# Mutating a minibinder against a bacterial DUF4440 domain-containing protein

The target is a bacterial DUF4440 domain-containing protein.

Target sequence: MTDTDAIRQTIANAEKHQNDTDEFIALHTADALIVNIAGRRVLGRGAIREAMERALATPLAKVLTRTEIVDIRFTTPDVALVSCMKHVSDEREDGGELPAKGSLTYVVAREGDDWKIALAQTTPIVS

Starting binder: DDDESDEEVERRARRLFKFFLSGFFGEGSDEEADRDFEAFARLMGREYGNEKLAEALRRLYREFKEANA

Backbone model:
Amino acid sequence: MTDTDAIRQTIANAEKHQNDTDEFIALHTADALIVNIAGRRVLGRGAIREAMERALATPLAKVLTRTEIVDIRFTTPDVALVSCMKHVSDEREDGGELPAKGSLTYVVAREGDDWKIALAQTTPIVS
Amino acid sequence: DDDESDEEVERRARRLFKFFLSGFFGEGSDEEADRDFEAFARLMGREYGNEKLAEALRRLYREFKEANA
Repeated sequence: MTDTDAIRQTIANAEKHQNDTDEFIALHTADALIVNIAGRRVLGRGAIREAMERALATPLAKVLTRTEIVDIRFTTPDVALVSCMKHVSDEREDGGELPAKGSLTYVVAREGDDWKIALAQTTPIVS
Repeated sequence: DDDESDEEVERRARRLFKFFLSGFFGEGSDEEADRDFEAFARLMGREYGNEKLAEALRRLYREFKEANA
């Protein structure tokens, strides 16, 4: 498996497991940072786990995201920038409404044979 | 400006609100969630140059909280 294939798999698994706390946090580095839509920083697997548990205990679990990779750029052999289009839908709503879109940036880092998420941040697309 | 109809503003607000909900993360209290939402609503009103959009977002948030209280 190439590095690009491994990175694509990590991003795909993050989408697949977006409502599965143990599997989701395992995709992240120990000190990973998620920056929420309002700029709030969630630092480390522990804080990320707590944030997920709170979110999944509410109807937010029905708001799903799909991720389209636009570009993968290696800054070193062990660190890559992954530019994504994030598409958001809500399972509680019937069809007919277009998904919301955002620019999702990941930083991924090699850990042994795996690639892990070190940073995730989404910015709304204004257009 | 009145280029956008009320219907267009409503559709945009619903898309942006859905986008905001996907980004609810790390708030430890209702107060923090309210603050994060208000920051987002102000930002969207400013970026689109449309206070009706911010007002629609605030209404959607109130409705969301009432439905999930």

Every structure and binding outcome here is predicted by computation, not measured.

## Round 1: aspartate in place of Phe64

The binder's Phe64, in helix 3, only grazes the target's Leu60 and Arg92. Relative to the starting design, our first incumbent, aspartate makes a poorer predicted binder. The variant cannot be placed reliably on the target. Perhaps the ring supports the binder's fold, or a charge sits badly beside leucine.

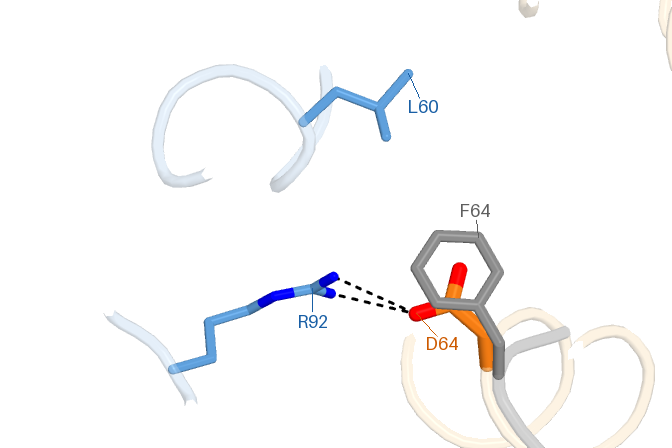
Aspartate in place of Phe64 near target Leu60 and Arg92, with the old side chain gray, the new one orange and target residues blue. In every panel, a dashed line is a polar contact in that particular model; the discussion ignores those that don't recur across predictions.

## Round 2: arginine in place of Lys18

The binder's Lys18, in helix 1, lies against target Val88, Ser89 and Asp90 and forms a salt bridge with Glu93. In a word, the prediction for arginine is worse. No trustworthy pose emerges. Since the charge is preserved, side-chain shape probably matters here.

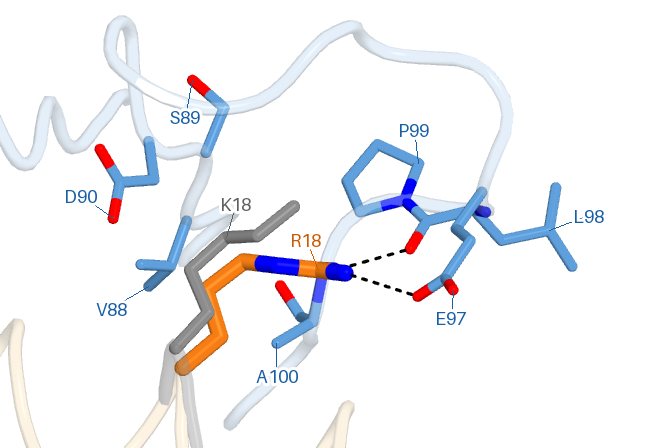
Arginine in place of Lys18, with target Val88, Ser89, Asp90 and Ala100.

## Round 3: leucine in place of Phe19, asparagine in place of Gly23, alanine in place of Glu27

The binder's Phe19, in helix 1, covers target Ile37, Ala100 to Gly102 and Thr122 to Pro124. In the following loop, Gly23 brushes target Asn36 and Ile37, while Glu27 hydrogen-bonds to Asn36 and touches Arg40. Note on this trio: predicted binding goes up, and the variant becomes the incumbent.

Leu19 keeps target Ile37 and Pro124. Asn23 pairs its backbone with that of Ile37 and hydrogen-bonds to Lys86 and Thr122, and Ala27's backbone bonds to Arg54. The smaller leucine may make room for asparagine's polar contacts, but no single mutation can be credited.

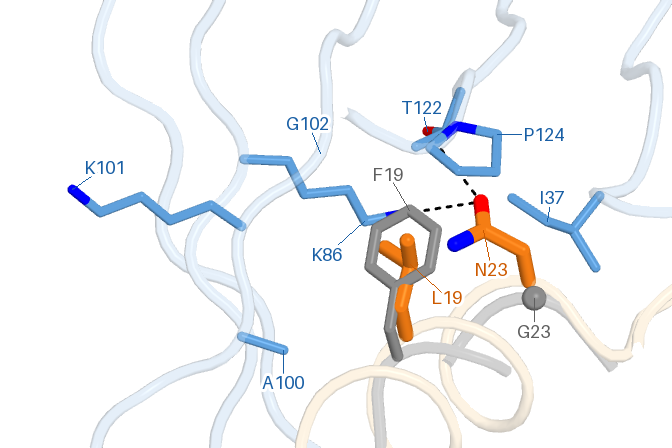
Leucine in place of Phe19 and asparagine in place of Gly23, with target Ile37, Lys86, Thr122 and Pro124.

## Round 4: methionine in place of Leu19, isoleucine in place of Phe20, glycine in place of Asp36

The binder's Leu19 and Phe20 both touch target Ile37, and Leu19 also meets Pro124. Its Asp36, in helix 2, hydrogen-bonds to target Asn36, touches Ala38 and pairs with Arg40. Relative to the incumbent, these mutations make a far poorer predicted binder, which is dropped.

The docking is too uncertain to read. Glycine removes a salt bridge partner and tends to weaken helices, but the other mutations may share the blame.

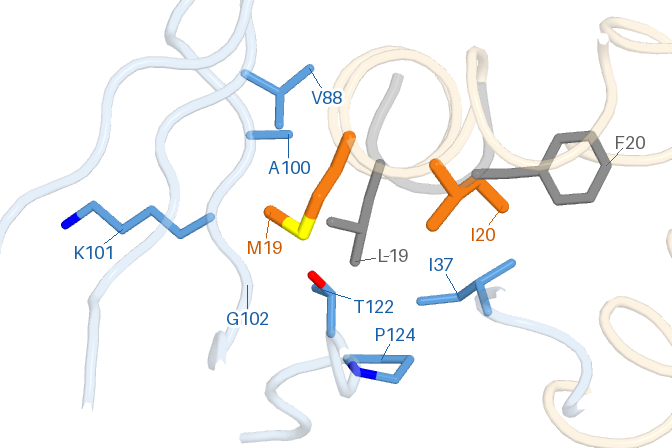
Methionine in place of Leu19 and isoleucine in place of Phe20, laid onto the earlier pose near target Ile37 and Pro124.

## Round 5: arginine in place of Lys18

In the current incumbent, Lys18 touches target Ser89, Asp90 and Ala100, pairs with Glu93 and hydrogen-bonds to the backbone of Leu98. Summed up in a word, the forecast for arginine is worse, so lysine stays.

Arg18 forms salt bridges with target Asp90 and Glu93, but loses the backbone bond and approaches the positive Arg92. Lysine's compact tip seems to fit better, despite arginine's extra pairing.

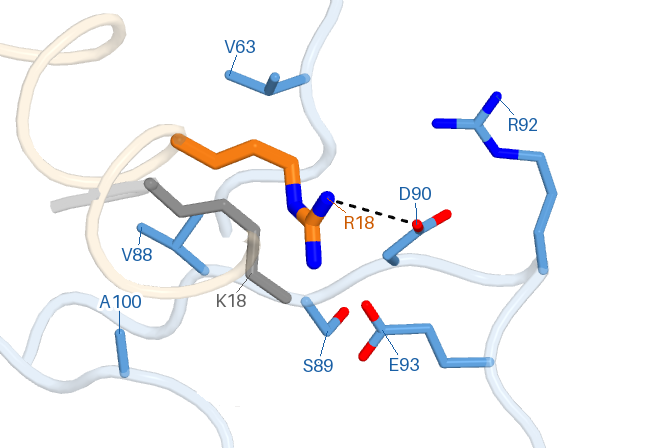
Arginine in place of Lys18, with target Asp90, Arg92 and Glu93.

## Round 6: glutamine in place of Gly26

The binder's Gly26, in the loop, sits at the fringe of target Arg40, Val42 and Ala51. Note on glutamine: expected binding goes down, and the incumbent stands.

Gln26 adds no firm contact, while the binder's Asn23 loses its bonds to target Ile37 and Lys86. The loop may need glycine's backbone freedom.

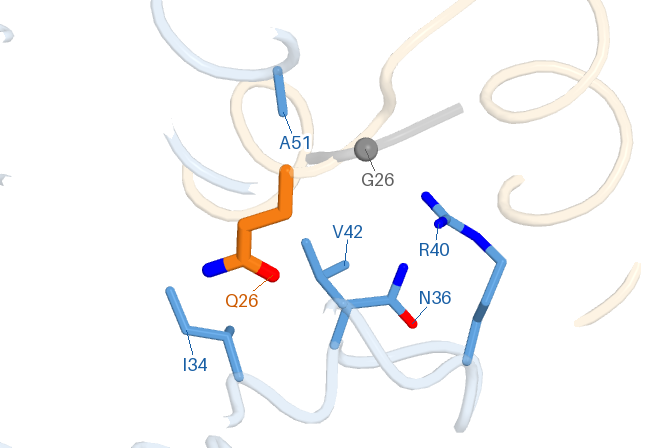
Glutamine in place of Gly26, with target Arg40, Val42 and Ala51.

## Round 7: methionine in place of Phe24

The binder's Phe24, also in the loop, only skims target Leu60. Relative to the incumbent, methionine makes a roughly equivalent predicted binder and is not adopted. Met24 settles against Leu60, suggesting that another large hydrophobic side chain can serve here.

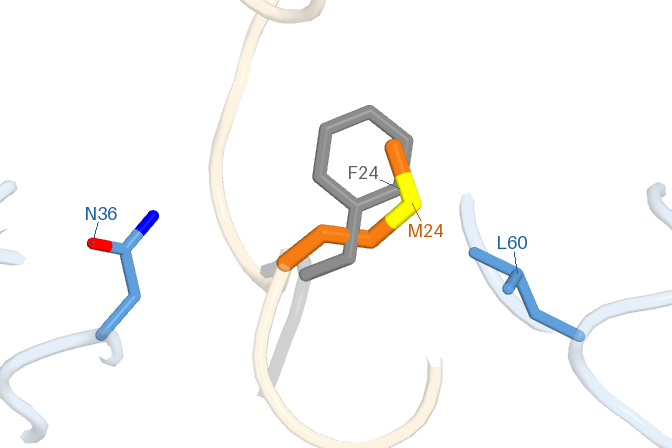
Methionine in place of Phe24, with target Asn36 and Leu60.

## Round 8: glutamate in place of Phe25

The binder's loop residue Phe25 rests on target Ile34, Val42 and Ala51, with its backbone bonded to Asn36. The one-word prediction for glutamate is better, and it joins the incumbent.

Glu25 lies against target Phe24, Ile34 and Met52, and these hydrophobic neighbors do not explain why a charge is favored. The benefit may be indirect: the binder's Ser22 gains a hydrogen bond to target Lys86, and Asn23 shifts to touch Asn36 and bond differently to the Ile37 backbone.

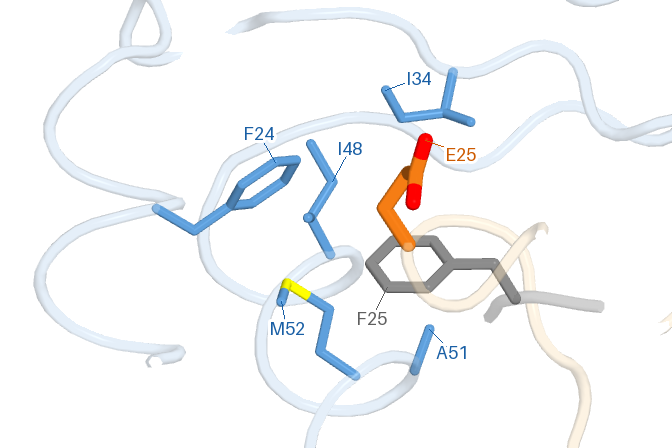
Glutamate in place of Phe25, with the old binder laid onto the new pose near target Phe24, Ile34 and Met52.

## Round 9: leucine in place of Gly28

The backbone of the binder's Gly28, in the loop, hydrogen-bonds to target Arg54. Note on leucine: predicted binding goes sharply down, so glycine remains.

Leu28 reaches target Glu50 and Ala51, but the binder's Asn23 loses its bond to Ile37 and its Phe24 leaves Ala55. A bulky side chain apparently displaces the loop.

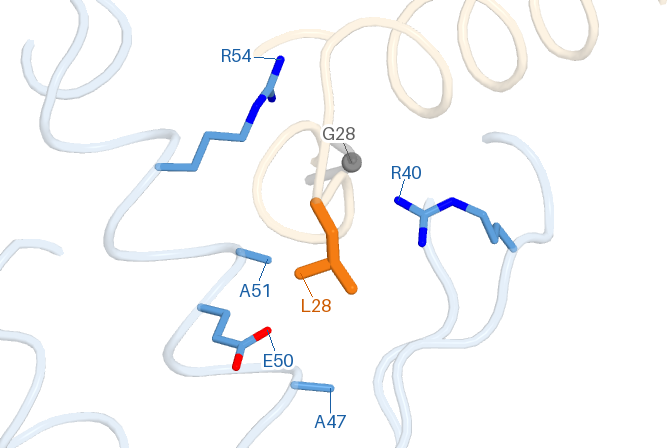
Leucine in place of Gly28, with target Glu50, Ala51 and Arg54.

## Round 10: alanine in place of Ser22

The binder's Ser22, ending helix 1, touches target Val88 and hydrogen-bonds to Lys86. Relative to the incumbent, alanine makes a much poorer predicted binder and is discarded.

Ala22 still meets Val88, but has no hydroxyl to offer Lys86, and the loop's contacts rearrange. That small polar group probably helps position the loop.

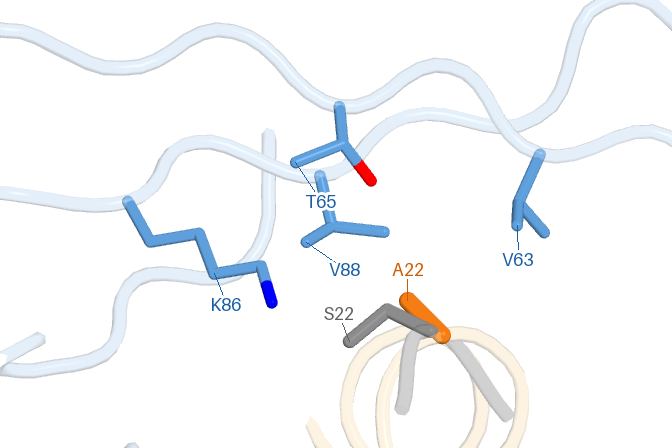
Alanine in place of Ser22, with target Lys86 and Val88.

## Round 11: methionine in place of Leu16 and Ala27, tyrosine in place of Glu32

The binder's Leu16, in helix 1, has no lasting target contact. Its Ala27 touches target Ala51 and bonds through its backbone to Arg54, while Glu32, in helix 2, forms a salt bridge with Arg40. The prediction, put briefly, is far worse, and none of these is kept.

Neither methionine engages the target consistently, and Tyr32 lies against Arg40 without a charge to pair with it. The lost salt bridge is a plausible cause, though this round cannot isolate it.

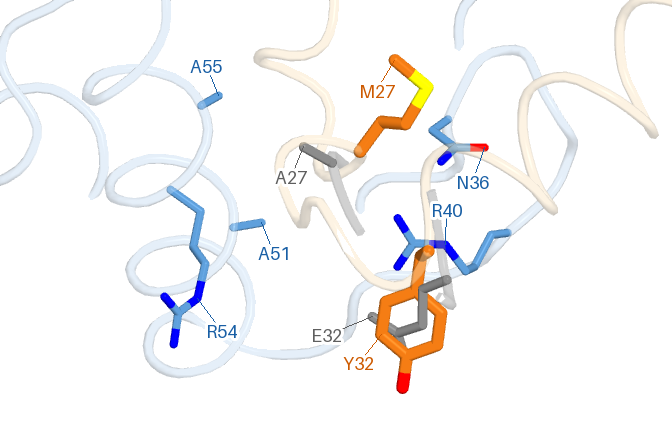
Methionine in place of Ala27 and tyrosine in place of Glu32, with target Arg40, Ala51 and Arg54.

## Round 12: alanine in place of Glu47

The binder's Glu47, in helix 2, holds no stable contact in the incumbent. Note on alanine: computed binding goes up, and the mutation is carried forward.

Ala47 nestles against target Val126. A small, nonpolar, helix-favoring residue plausibly suits valine better than a flexible charged one does.

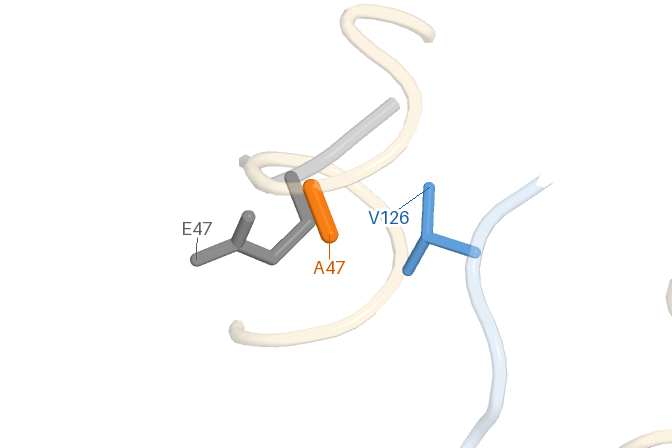
Alanine in place of Glu47, with target Val126.

## Round 13: leucine in place of Gly28

The binder's Gly28 now only brushes target Arg40 and Arg54. Relative to the incumbent, leucine again makes a far poorer predicted binder.

Leu28 meets target Glu50 and Ala51, while the binder's Asn23 loses its Ile37 bond and its Phe24 leaves Leu56 and Val63. With little direct contact to lose, glycine's value probably lies in the loop shape it permits.

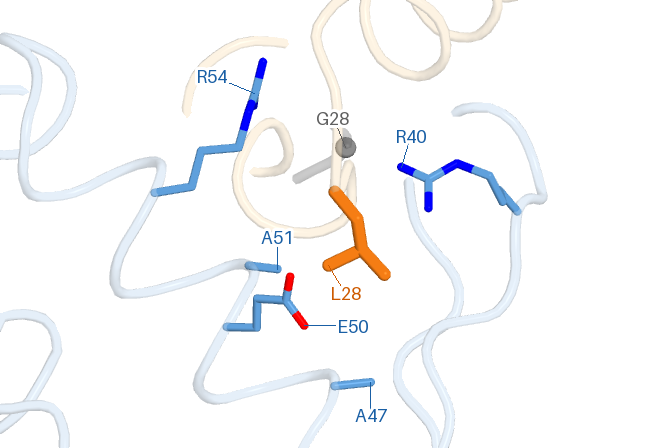
Leucine in place of Gly28, with target Arg40, Glu50, Ala51 and Arg54.

## Round 14: tryptophan in place of Phe64

The binder's Phe64 now rests against target Leu60. If I had to sum up tryptophan's predicted effect in a word, it would be neutral, so phenylalanine stays. Trp64 keeps the same contact. Taken with the aspartate result, this suggests that hydrophobic bulk helps here, but extra ring area does not.

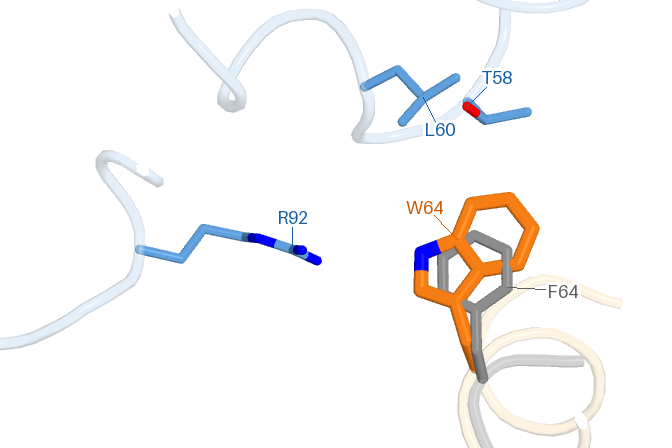
Tryptophan in place of Phe64, with target Thr58, Leu60 and Arg92.

## Round 15: asparagine in place of Phe24

The binder's Phe24 by now fills a patch formed by target Ala55, Leu56, Leu60 and Val63. Note on asparagine: predicted binding goes down, and the incumbent holds.

Asn24 scarcely reaches target Asn36 and Leu60, and the binder's Ser22 loses its bond to Lys86. Unlike methionine, asparagine is probably too short and polar for this position.

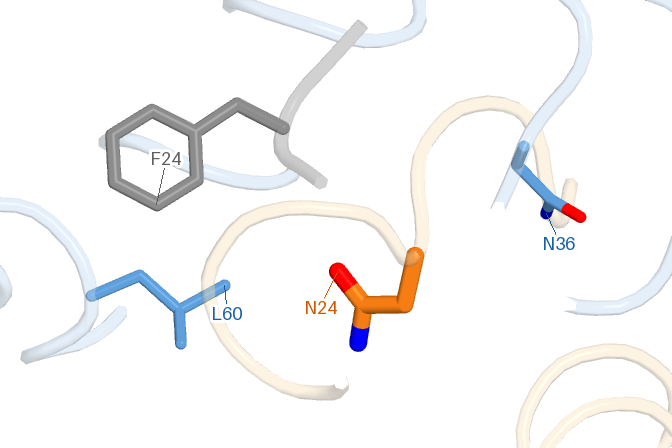
Asparagine in place of Phe24, with the old binder laid onto the new pose near target Asn36 and Leu60.

## Round 16: glutamine in place of Glu32

The binder's Glu32 still forms its salt bridge with target Arg40. Relative to the incumbent, glutamine makes a much poorer predicted binder and is not kept.

Gln32 touches Arg40 without the salt bridge, and the binder's Lys18 loses packing against target Ser89, Asp90 and Glu93. Glutamine has nearly glutamate's shape, so the charge is likely what matters, consistent with the tyrosine variant.

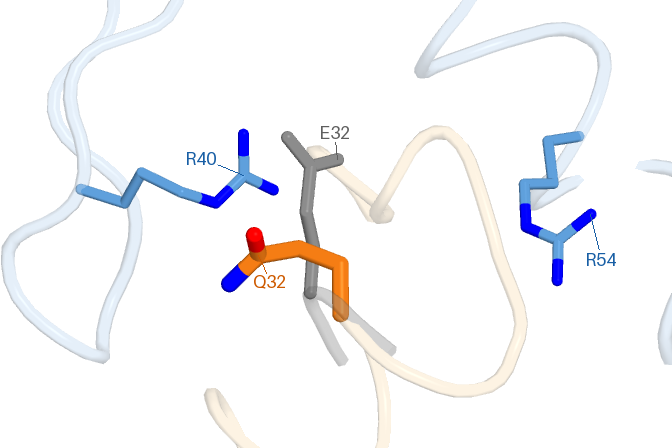
Glutamine in place of Glu32, with target Arg40 and Arg54.

## What this target wants from a binder

The best design is the incumbent from round 12, carrying Leu19, Asn23, Glu25, Ala27 and Ala47. It is predicted to bind far better than the start, with a confidently modelled interface.

Final binder: DDDESDEEVERRARRLFKLFLSNFEGAGSDEEADRDFEAFARLMGRAYGNEKLAEALRRLYREFKEANA

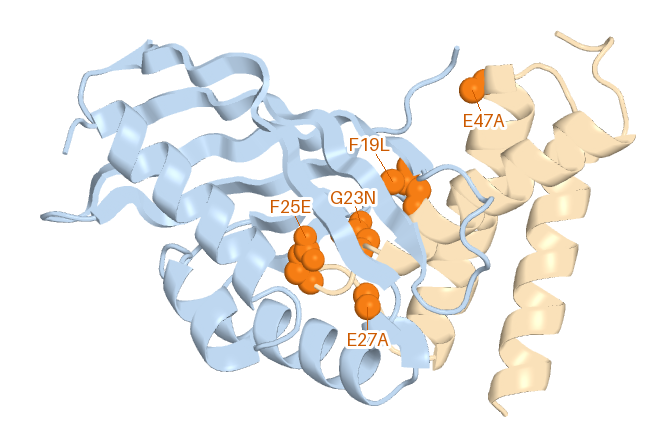
The final complex, with the target pale blue, the binder pale orange and side chains that differ from the start shown as orange spheres.

The predictions favor specific polar anchors on the binder: lysine at 18 for target Glu93 and the Leu98 backbone, serine at 22 for Lys86, and glutamate at 32 for Arg40. The binder's Asp36 also pairs with Arg40, and its Asn23 bonds to the Ile37 backbone, though neither was tested alone.

They also favor large hydrophobic residues at binder positions 24 and 64, facing the target's Leu60 patch, and alanine at 47 against Val126. The binder's Leu19, Phe20 and Phe40 cover target Ile37, while its Leu19 and Met44 meet Pro124. Glutamate is preferred to phenylalanine at binder position 25, for reasons that remain unclear.

In the binder, the predictions argue against replacing the loop glycines at 26 and 28 with bulky residues, or putting short polar side chains at 24 or 64. Even conservative swaps at the anchors are disfavored: arginine at 18, alanine at 22 and glutamine at 32.